# Mutating a nanobody against PqqD

The target is coenzyme PQQ synthesis protein D (PqqD) from Amycolatopsis.

Target sequence: MKLAKNVVFCETEYGAVLLDEASGLYWTLNPTGALAMGVLLDGKDKGDAVEAVVELYPASRDIVSTDVSNLLDQLHEAGLVEEK

Starting nanobody (both chains are numbered sequentially): EVQLQASGGGFVQPGGSLRLSCAASGSTISDYSVGWFRQAPGKEREFVSAIFAGGGGLSYYADSVKGRFTISRDNSKNTVYLQMNSLRAEDTATYYCAPLYIYGSGSYYRYWGQGTQVTVSS

Predicted starting complex, target first:
Amino acid sequence: MKLAKNVVFCETEYGAVLLDEASGLYWTLNPTGALAMGVLLDGKDKGDAVEAVVELYPASRDIVSTDVSNLLDQLHEAGLVEEK
Amino acid sequence: EVQLQASGGGFVQPGGSLRLSCAASGSTISDYSVGWFRQAPGKEREFVSAIFAGGGGLSYYADSVKGRFTISRDNSKNTVYLQMNSLRAEDTATYYCAPLYIYGSGSYYRYWGQGTQVTVSS
């Protein structure tokens, strides 16, 4: 997975922002979403992103897996990410 | 809807400094994320810098201006500023400010206005 053209990933103290520099539209991520996104942008898979989240945050693996899948679907639908 | 107006452009020598202003009318600018964009003749508009609404006041800079430009917000003046230091000829452009919108907010209105000209030349 990679960012679409003109999209940048801006990490913050509170999570992250995905900004489309061409349109000026952006998506905010909470800390768990930012962690998952960082793993996926590093070229790892969804399972690795889920493991990273459950390692640091007390959450059900099933809930985290669903949340990561929903995040990916929303980012693809918004055109913020691409498949390699 | 919010309308933002850029001002403060001018002529400056290489290495010089200039501060641009982005003022809101009829709205409170602190409610908005604001982006600076620029366009040189014959080129596409390019992103320069952003300041995001909310706690922390996160700022972002394009690589070409990082370390030289500083974006800031002054709520008492209802204005966002772009401080431009160490200016170079390639910074010559018309500069625009515009609101940035969250995906799914439902309102993506953008009015570029006339912008403000920055010319960096000997």

Every structure and binding outcome here comes from computation, and none from experiment.

## Round 1: G57Y

What happens when the nanobody's G57, in CDR2, becomes tyrosine? Predicted binding is reduced. The glycine has no lasting contact with the target, and with tyrosine the complex cannot be modelled reliably. Glycine allows backbone shapes that other residues resist, so the loop may be strained in this setting, though no contact confirms it. The starting design remains the current lead.

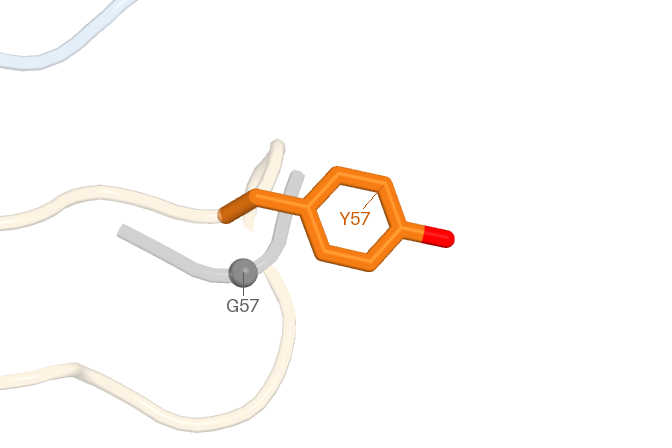
G57Y, with no target residue near enough to draw; close-ups show the old side chain in gray, the new one in orange and target residues in blue. Here and below, any dashes link polar atoms that lie close in one sampled model; the text follows the consensus of the predictions, so the two can differ.

## Round 2: G56I

How does isoleucine fare at the neighboring CDR2 position? G56I leaves predicted binding about unchanged. Where glycine made no consistent contact, isoleucine rests against Y14 in a target loop. A hydrocarbon side chain suits an aromatic ring, but any benefit may be small or offset by stiffening the loop. The mutation is not kept.

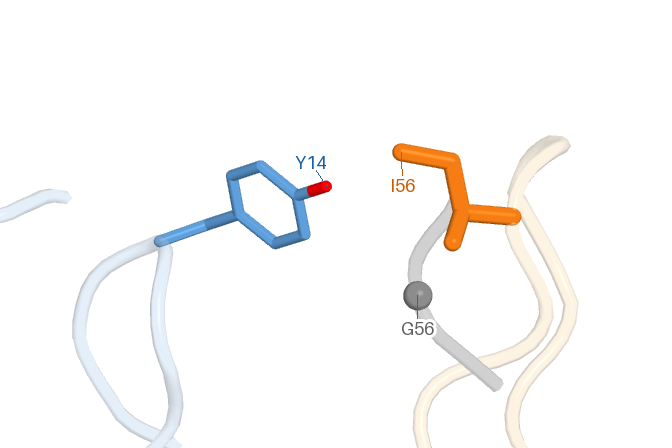
G56I beside the target's Y14.

## Round 3: A53L

What does a larger side chain do at CDR2 position 53? A53L is predicted to improve binding, and it enters the current lead. Neither alanine nor leucine has a stable contact with the target. The gain appears elsewhere, as the nanobody's framework residue Y60 forms a hydrogen bond with the target's E21. Leucine may act indirectly, by adjusting how CDR2 and the adjoining strand sit.

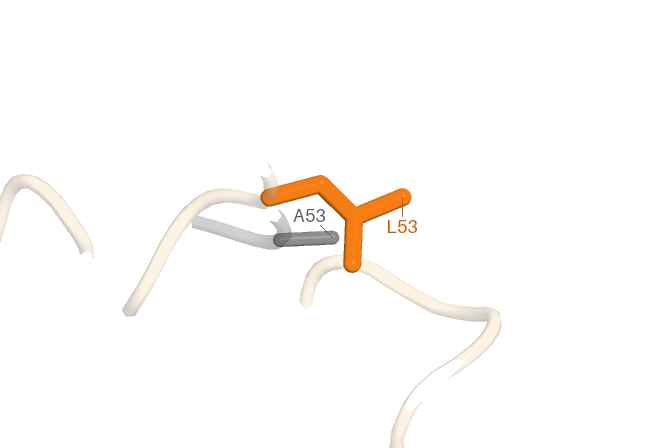
A53L, with no target residue within drawing distance.

## Round 4: Y108A

What follows from trimming Y108, in CDR3, to alanine? Y108A is expected to be a weaker binder than the current lead and is set aside. The tyrosine lies against L25 on a target strand, while alanine loses that contact. A broad ring can shield a leucine from water, and a methyl group is probably too short to do so.

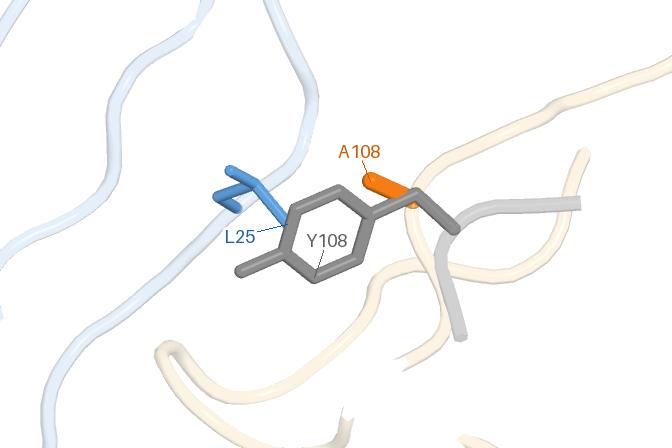
Y108A and the target's L25.

## Round 5: Y101L

How does leucine compare with tyrosine at CDR3 position 101? Y101L scores below the current lead in predicted binding and is dropped. Both residues form main-chain hydrogen bonds with the target's G24 and Y26, and leucine even adds a contact with L25. The contacts therefore do not explain the loss. One possibility is that the ring supports the shape of CDR3.

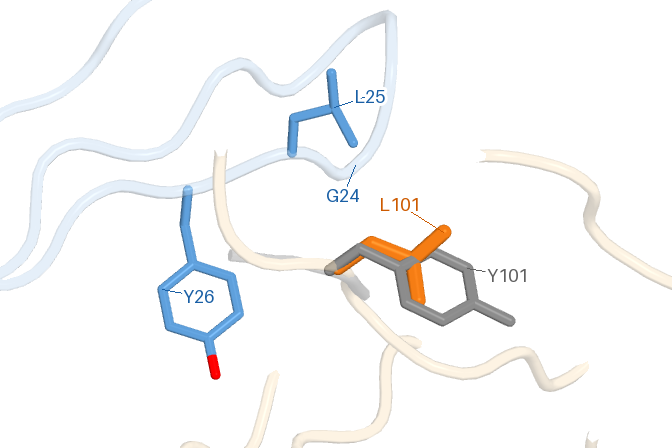
Y101L with the target's G24, L25 and Y26.

## Round 6: L58N

What if L58, in CDR2, gives way to polar asparagine? Predicted binding is improved, and L58N joins A53L in the current lead. Leucine touches the target's T12 and V17, whereas asparagine keeps only T12. The contacts offer no clear reason for the gain. Asparagine may be more comfortable beside the polar target loop that holds T12, or may favor a useful turn in CDR2.

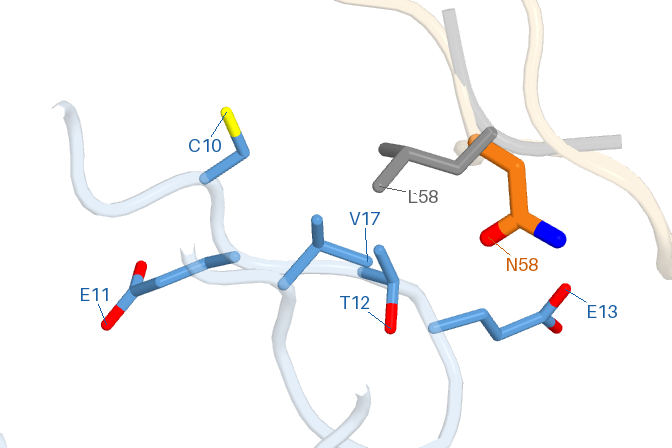
L58N near the target's C10, E11, T12, E13 and V17.

## Round 7: F52L

What does exchanging phenylalanine for leucine do at CDR2 position 52? F52L is predicted to impair binding severely, so F52 stays. Its ring covers V17, L19 and Y26, a largely nonpolar patch on the target's strands. With leucine, no dependable binding arrangement emerges. Hydrophobicity alone seems insufficient here, and the patch probably needs the width and flat face of a ring.

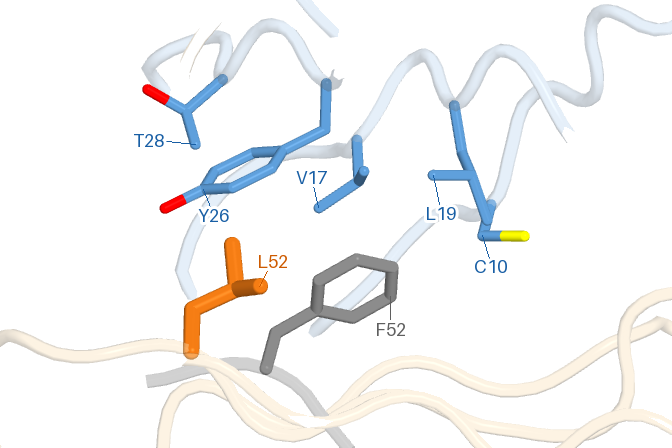
F52L among the target's C10, V17, L19, Y26 and T28.

## Round 8: S33R

How does the interface respond to arginine in place of S33, in CDR1? Predicted binding falls sharply, and S33R is discarded. Serine sits against the target's Y26 and hydrogen-bonds to it, while the arginine variant cannot be placed on the target with any certainty. A long, charged side chain plausibly crowds this spot and forfeits the short-range bond that serine supplies.

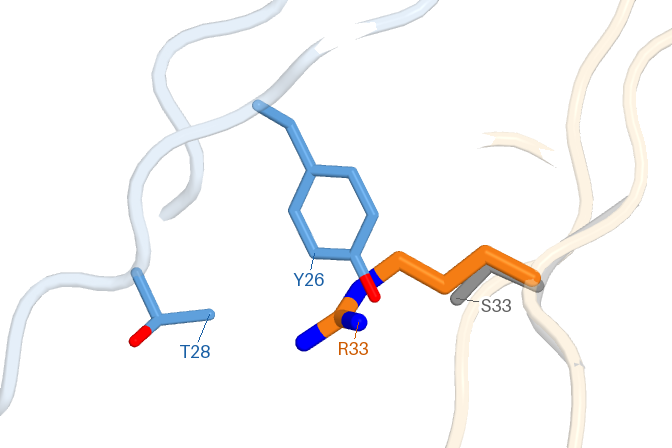
S33R, with the variant laid onto the earlier design's pose, beside the target's Y26 and T28.

## Round 9: Y101L

What does Y101L do now that the current lead carries N58? It is again predicted to be harmful and is not kept. As before, leucine preserves the backbone bonds to the target's G24 and Y26 and touches L25.

This time other contacts shift too. The nanobody's L100 reaches the target's L19 and its R110 reaches G24, while its Y60 stops resting against L19 and E21. The new contacts may not make up for that looser framework fit.

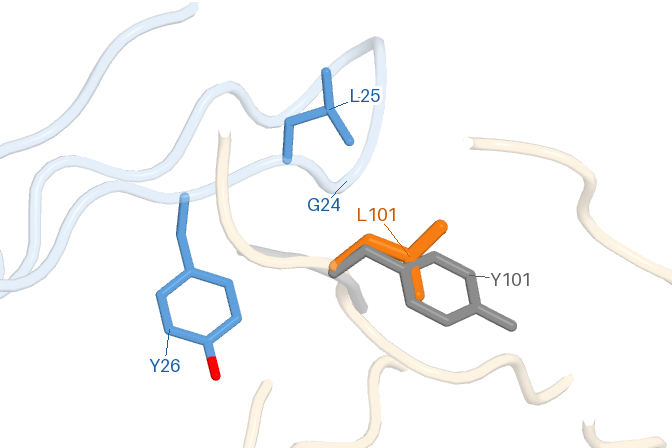
Y101L alongside the target's G24, L25 and Y26.

## Round 10: Y103R

What is the effect of arginine at CDR3 position 103? Y103R is expected to bind more weakly, so the tyrosine is retained. Y103 nestles against the target's L25, Y26 and W27, and against A78 in a helix. Arginine keeps the main-chain bond to Y26 and still touches L25 and W27, but loses the snug contact with Y26 and A78. Its slender, charged side chain probably fills this nonpolar surface less well than a ring.

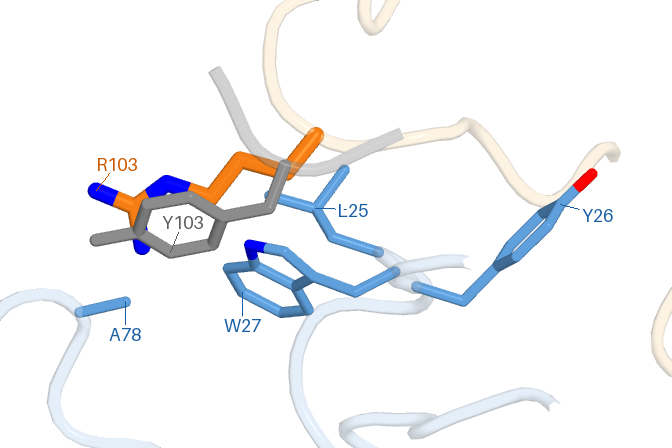
Y103R with the target's L25, Y26, W27 and A78.

## Round 11: Y101K

How does lysine do at position 101? Y101K scores far below the current lead in predicted binding and is rejected. The backbone bonds to the target's G24 and Y26 survive, so the contacts leave the drop unexplained. Lysine brings charge and flexibility, but uncharged leucine also lowers the prediction, which points to the missing tyrosine as a shared cause.

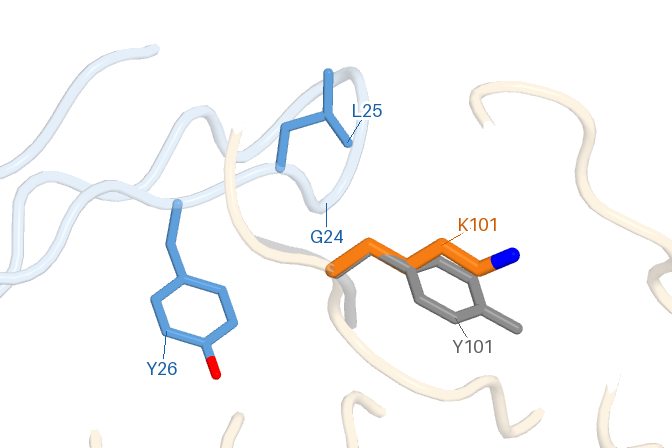
Y101K next to the target's G24, L25 and Y26.

## Round 12: S33G

What happens when position 33 has no side chain at all? S33G is predicted to be very harmful, and serine stays. Glycine gives up both the hydrogen bond and the close fit with the target's Y26. The nanobody's L53 gains a backbone hydrogen bond to Y26 and its L100 meets L19, but its Y60 loses hold of L19 and E21, including the hydrogen bond. Taken with arginine, this suggests that the site wants something small that can also bond to Y26.

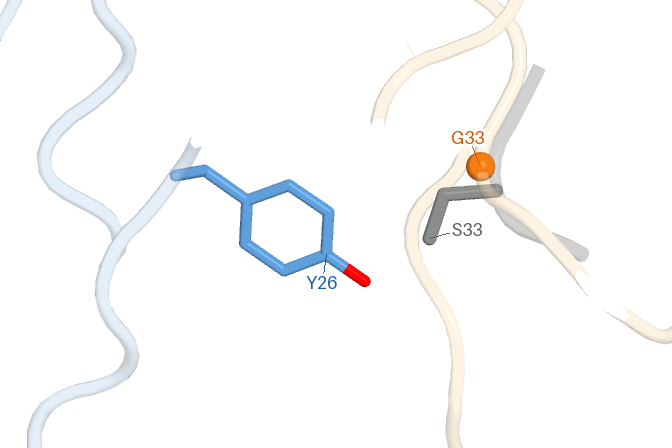
S33G and the target's Y26.

## Round 13: Y101M

How does methionine, long and uncharged, compare with Y101? Predicted binding is greatly reduced, and Y101M is not carried forward. The main-chain bonds to the target's G24 and Y26 are once more intact. Leucine, lysine and methionine all keep these bonds and all fall short of tyrosine. The ring may hold the backbone in a good position for pairing, although the contacts cannot establish that.

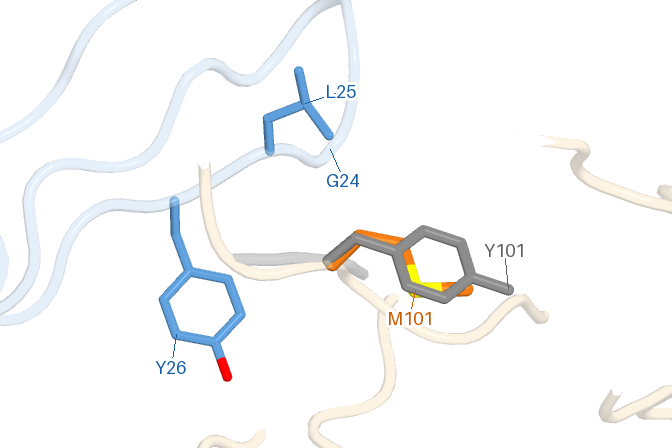
Y101M beside the target's G24, L25 and Y26.

## Round 14: L100M

What about methionine one position earlier in CDR3? L100M is expected to be a much weaker binder, so leucine remains. Both side chains touch the target's G24 and Y26, but in the variant the nanobody's Y60 no longer lies against L19 and E21. Leucine's compact, branched shape may seat the nanobody in a way that flexible methionine cannot, with effects that reach the framework.

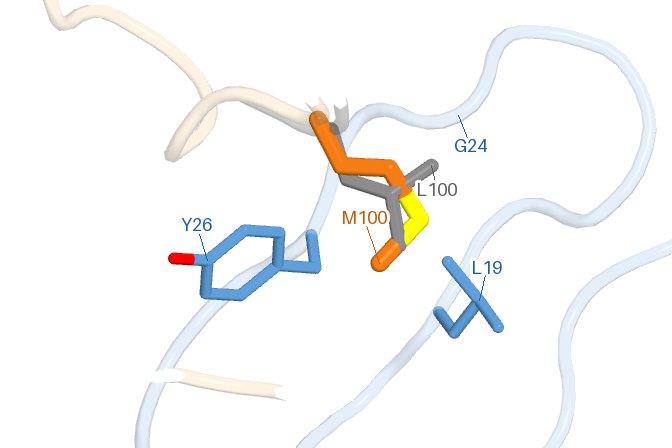
L100M with the target's L19, G24 and Y26.

## Round 15: Y108T

What does threonine do in place of Y108? Y108T is predicted to impair binding and is left behind. Like alanine, threonine fails to keep the contact with the target's L25. It offers a hydroxyl, as tyrosine does, but on a much shorter side chain. Both results suggest that reach and nonpolar surface matter at this position.

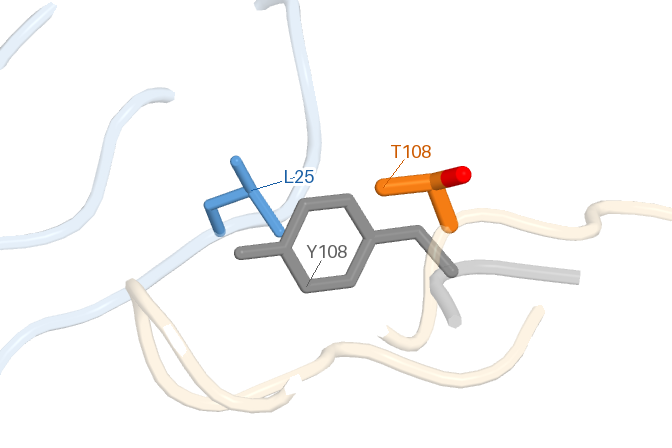
Y108T near the target's L25.

## Round 16: R110K

How does lysine compare with arginine at CDR3 position 110? R110K scores far below the current lead in predicted binding, so R110 stays. Arginine hydrogen-bonds to the backbone of S23 in a target loop, while lysine finds no lasting partner. Elsewhere, the nanobody's L100 gains the target's L19, but its F52 loses L19 and its Y60 loses V8 and L19. Since the positive charge is preserved, arginine's length and hydrogen-bonding geometry are probably what count.

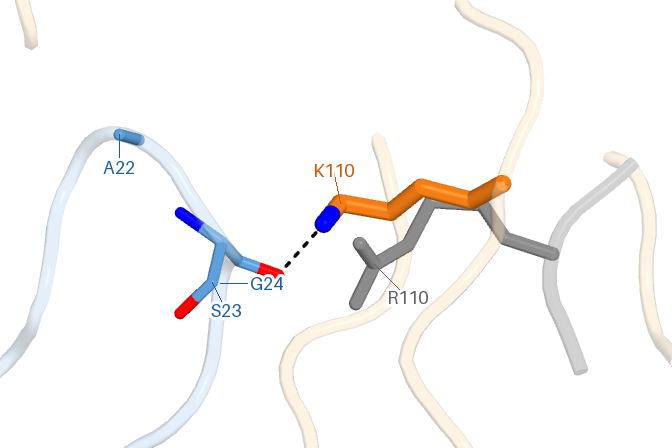
R110K by the target's A22, S23 and G24.

## Round 17: R110N

And what does neutral asparagine do at the same position? Predicted binding is heavily reduced, and R110N is set aside. The variant yields no trustworthy model of the complex, so its contacts cannot be read. Asparagine can donate hydrogen bonds but is probably too short to reach the target's S23. Together with lysine, it suggests that arginine anchors this edge of the interface.

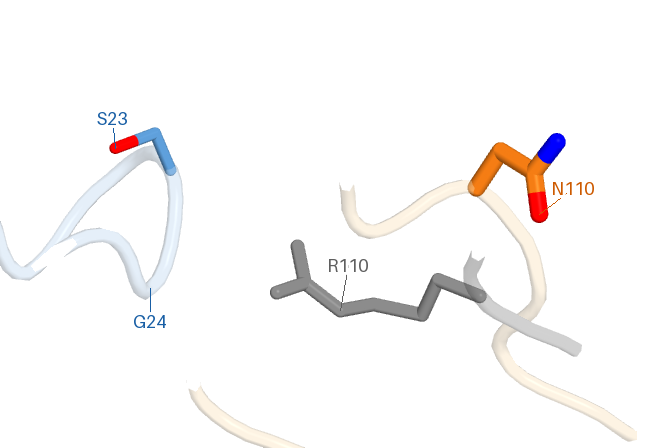
R110N with the target's S23 and G24.

## Round 18: G57Y

What does G57Y do in a nanobody that carries L53 and N58? Here it is predicted to be helpful, and it enters the current lead. The glycine only grazes the target's E11, T12 and E13. With tyrosine, the two main chains hydrogen-bond at E13, and the backbone of Y57 makes a further bond to that residue.

The new bonds come from the backbone, so tyrosine may help by settling the loop's shape. The same mutation lowered predicted binding in round 1. A53L, L58N or both have apparently changed what position 57 can accept, and these rounds do not tell us which.

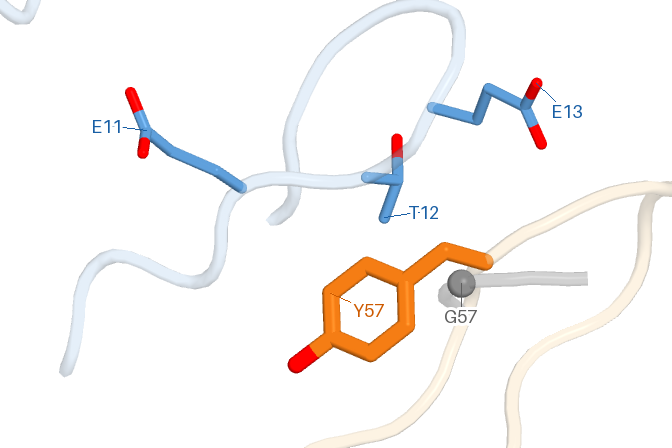
G57Y with the target's E11, T12 and E13.

## The best design

The best design carries A53L, G57Y and L58N, all in CDR2. It is expected to be a far stronger binder than the starting nanobody, and its interface is modelled with confidence.

Final sequence: EVQLQASGGGFVQPGGSLRLSCAASGSTISDYSVGWFRQAPGKEREFVSAIFLGGGYNSYYADSVKGRFTISRDNSKNTVYLQMNSLRAEDTATYYCAPLYIYGSGSYYRYWGQGTQVTVSS

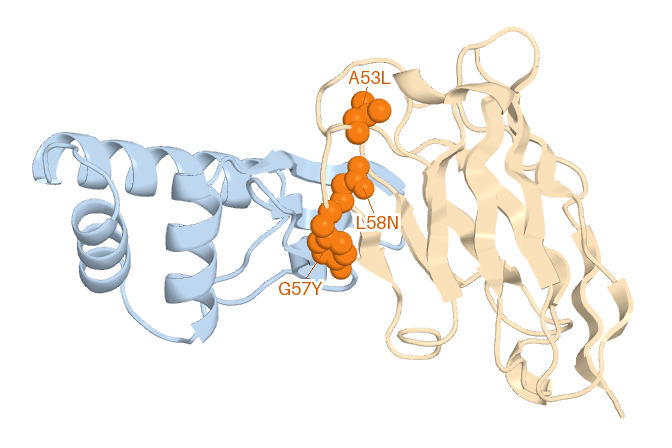
The whole final complex, with the target in pale blue, the nanobody in pale orange and the side chains that differ from the start as orange spheres.

## What this target wants from a binder

The predictions favor a binder built around the target's G24 to W27 stretch, with Y26 at the center. In CDR3, Y101 and Y103 pair with it through their backbones, and tyrosine is preferred to every replacement tried at either position. L100 and I102 supply nonpolar contact with Y26, and L100 is favored over methionine. Y103 reaches the target's W27 and A78, while position 108 seems to need a large side chain to cover L25. The models also favor a small hydrogen-bonding serine at 33 for Y26, and arginine at 110 for the backbone of S23.

On the neighboring surface, they favor the ring of F52 over the target's C10, V17, L19 and Y26. The framework's F47 and Y60 lie against L19 and E21, and several variants with lower predicted binding loosen Y60. The predicted gains come from CDR2, where Y57 bonds to the target's E13 in the company of L53 and N58.

The predictions argue against removing the rings at 52, 101, 103 and 108, against arginine or glycine at 33, and against assuming that similar residues, such as lysine and arginine, are interchangeable. They also caution against judging a mutation by added contacts alone, or apart from its neighbors.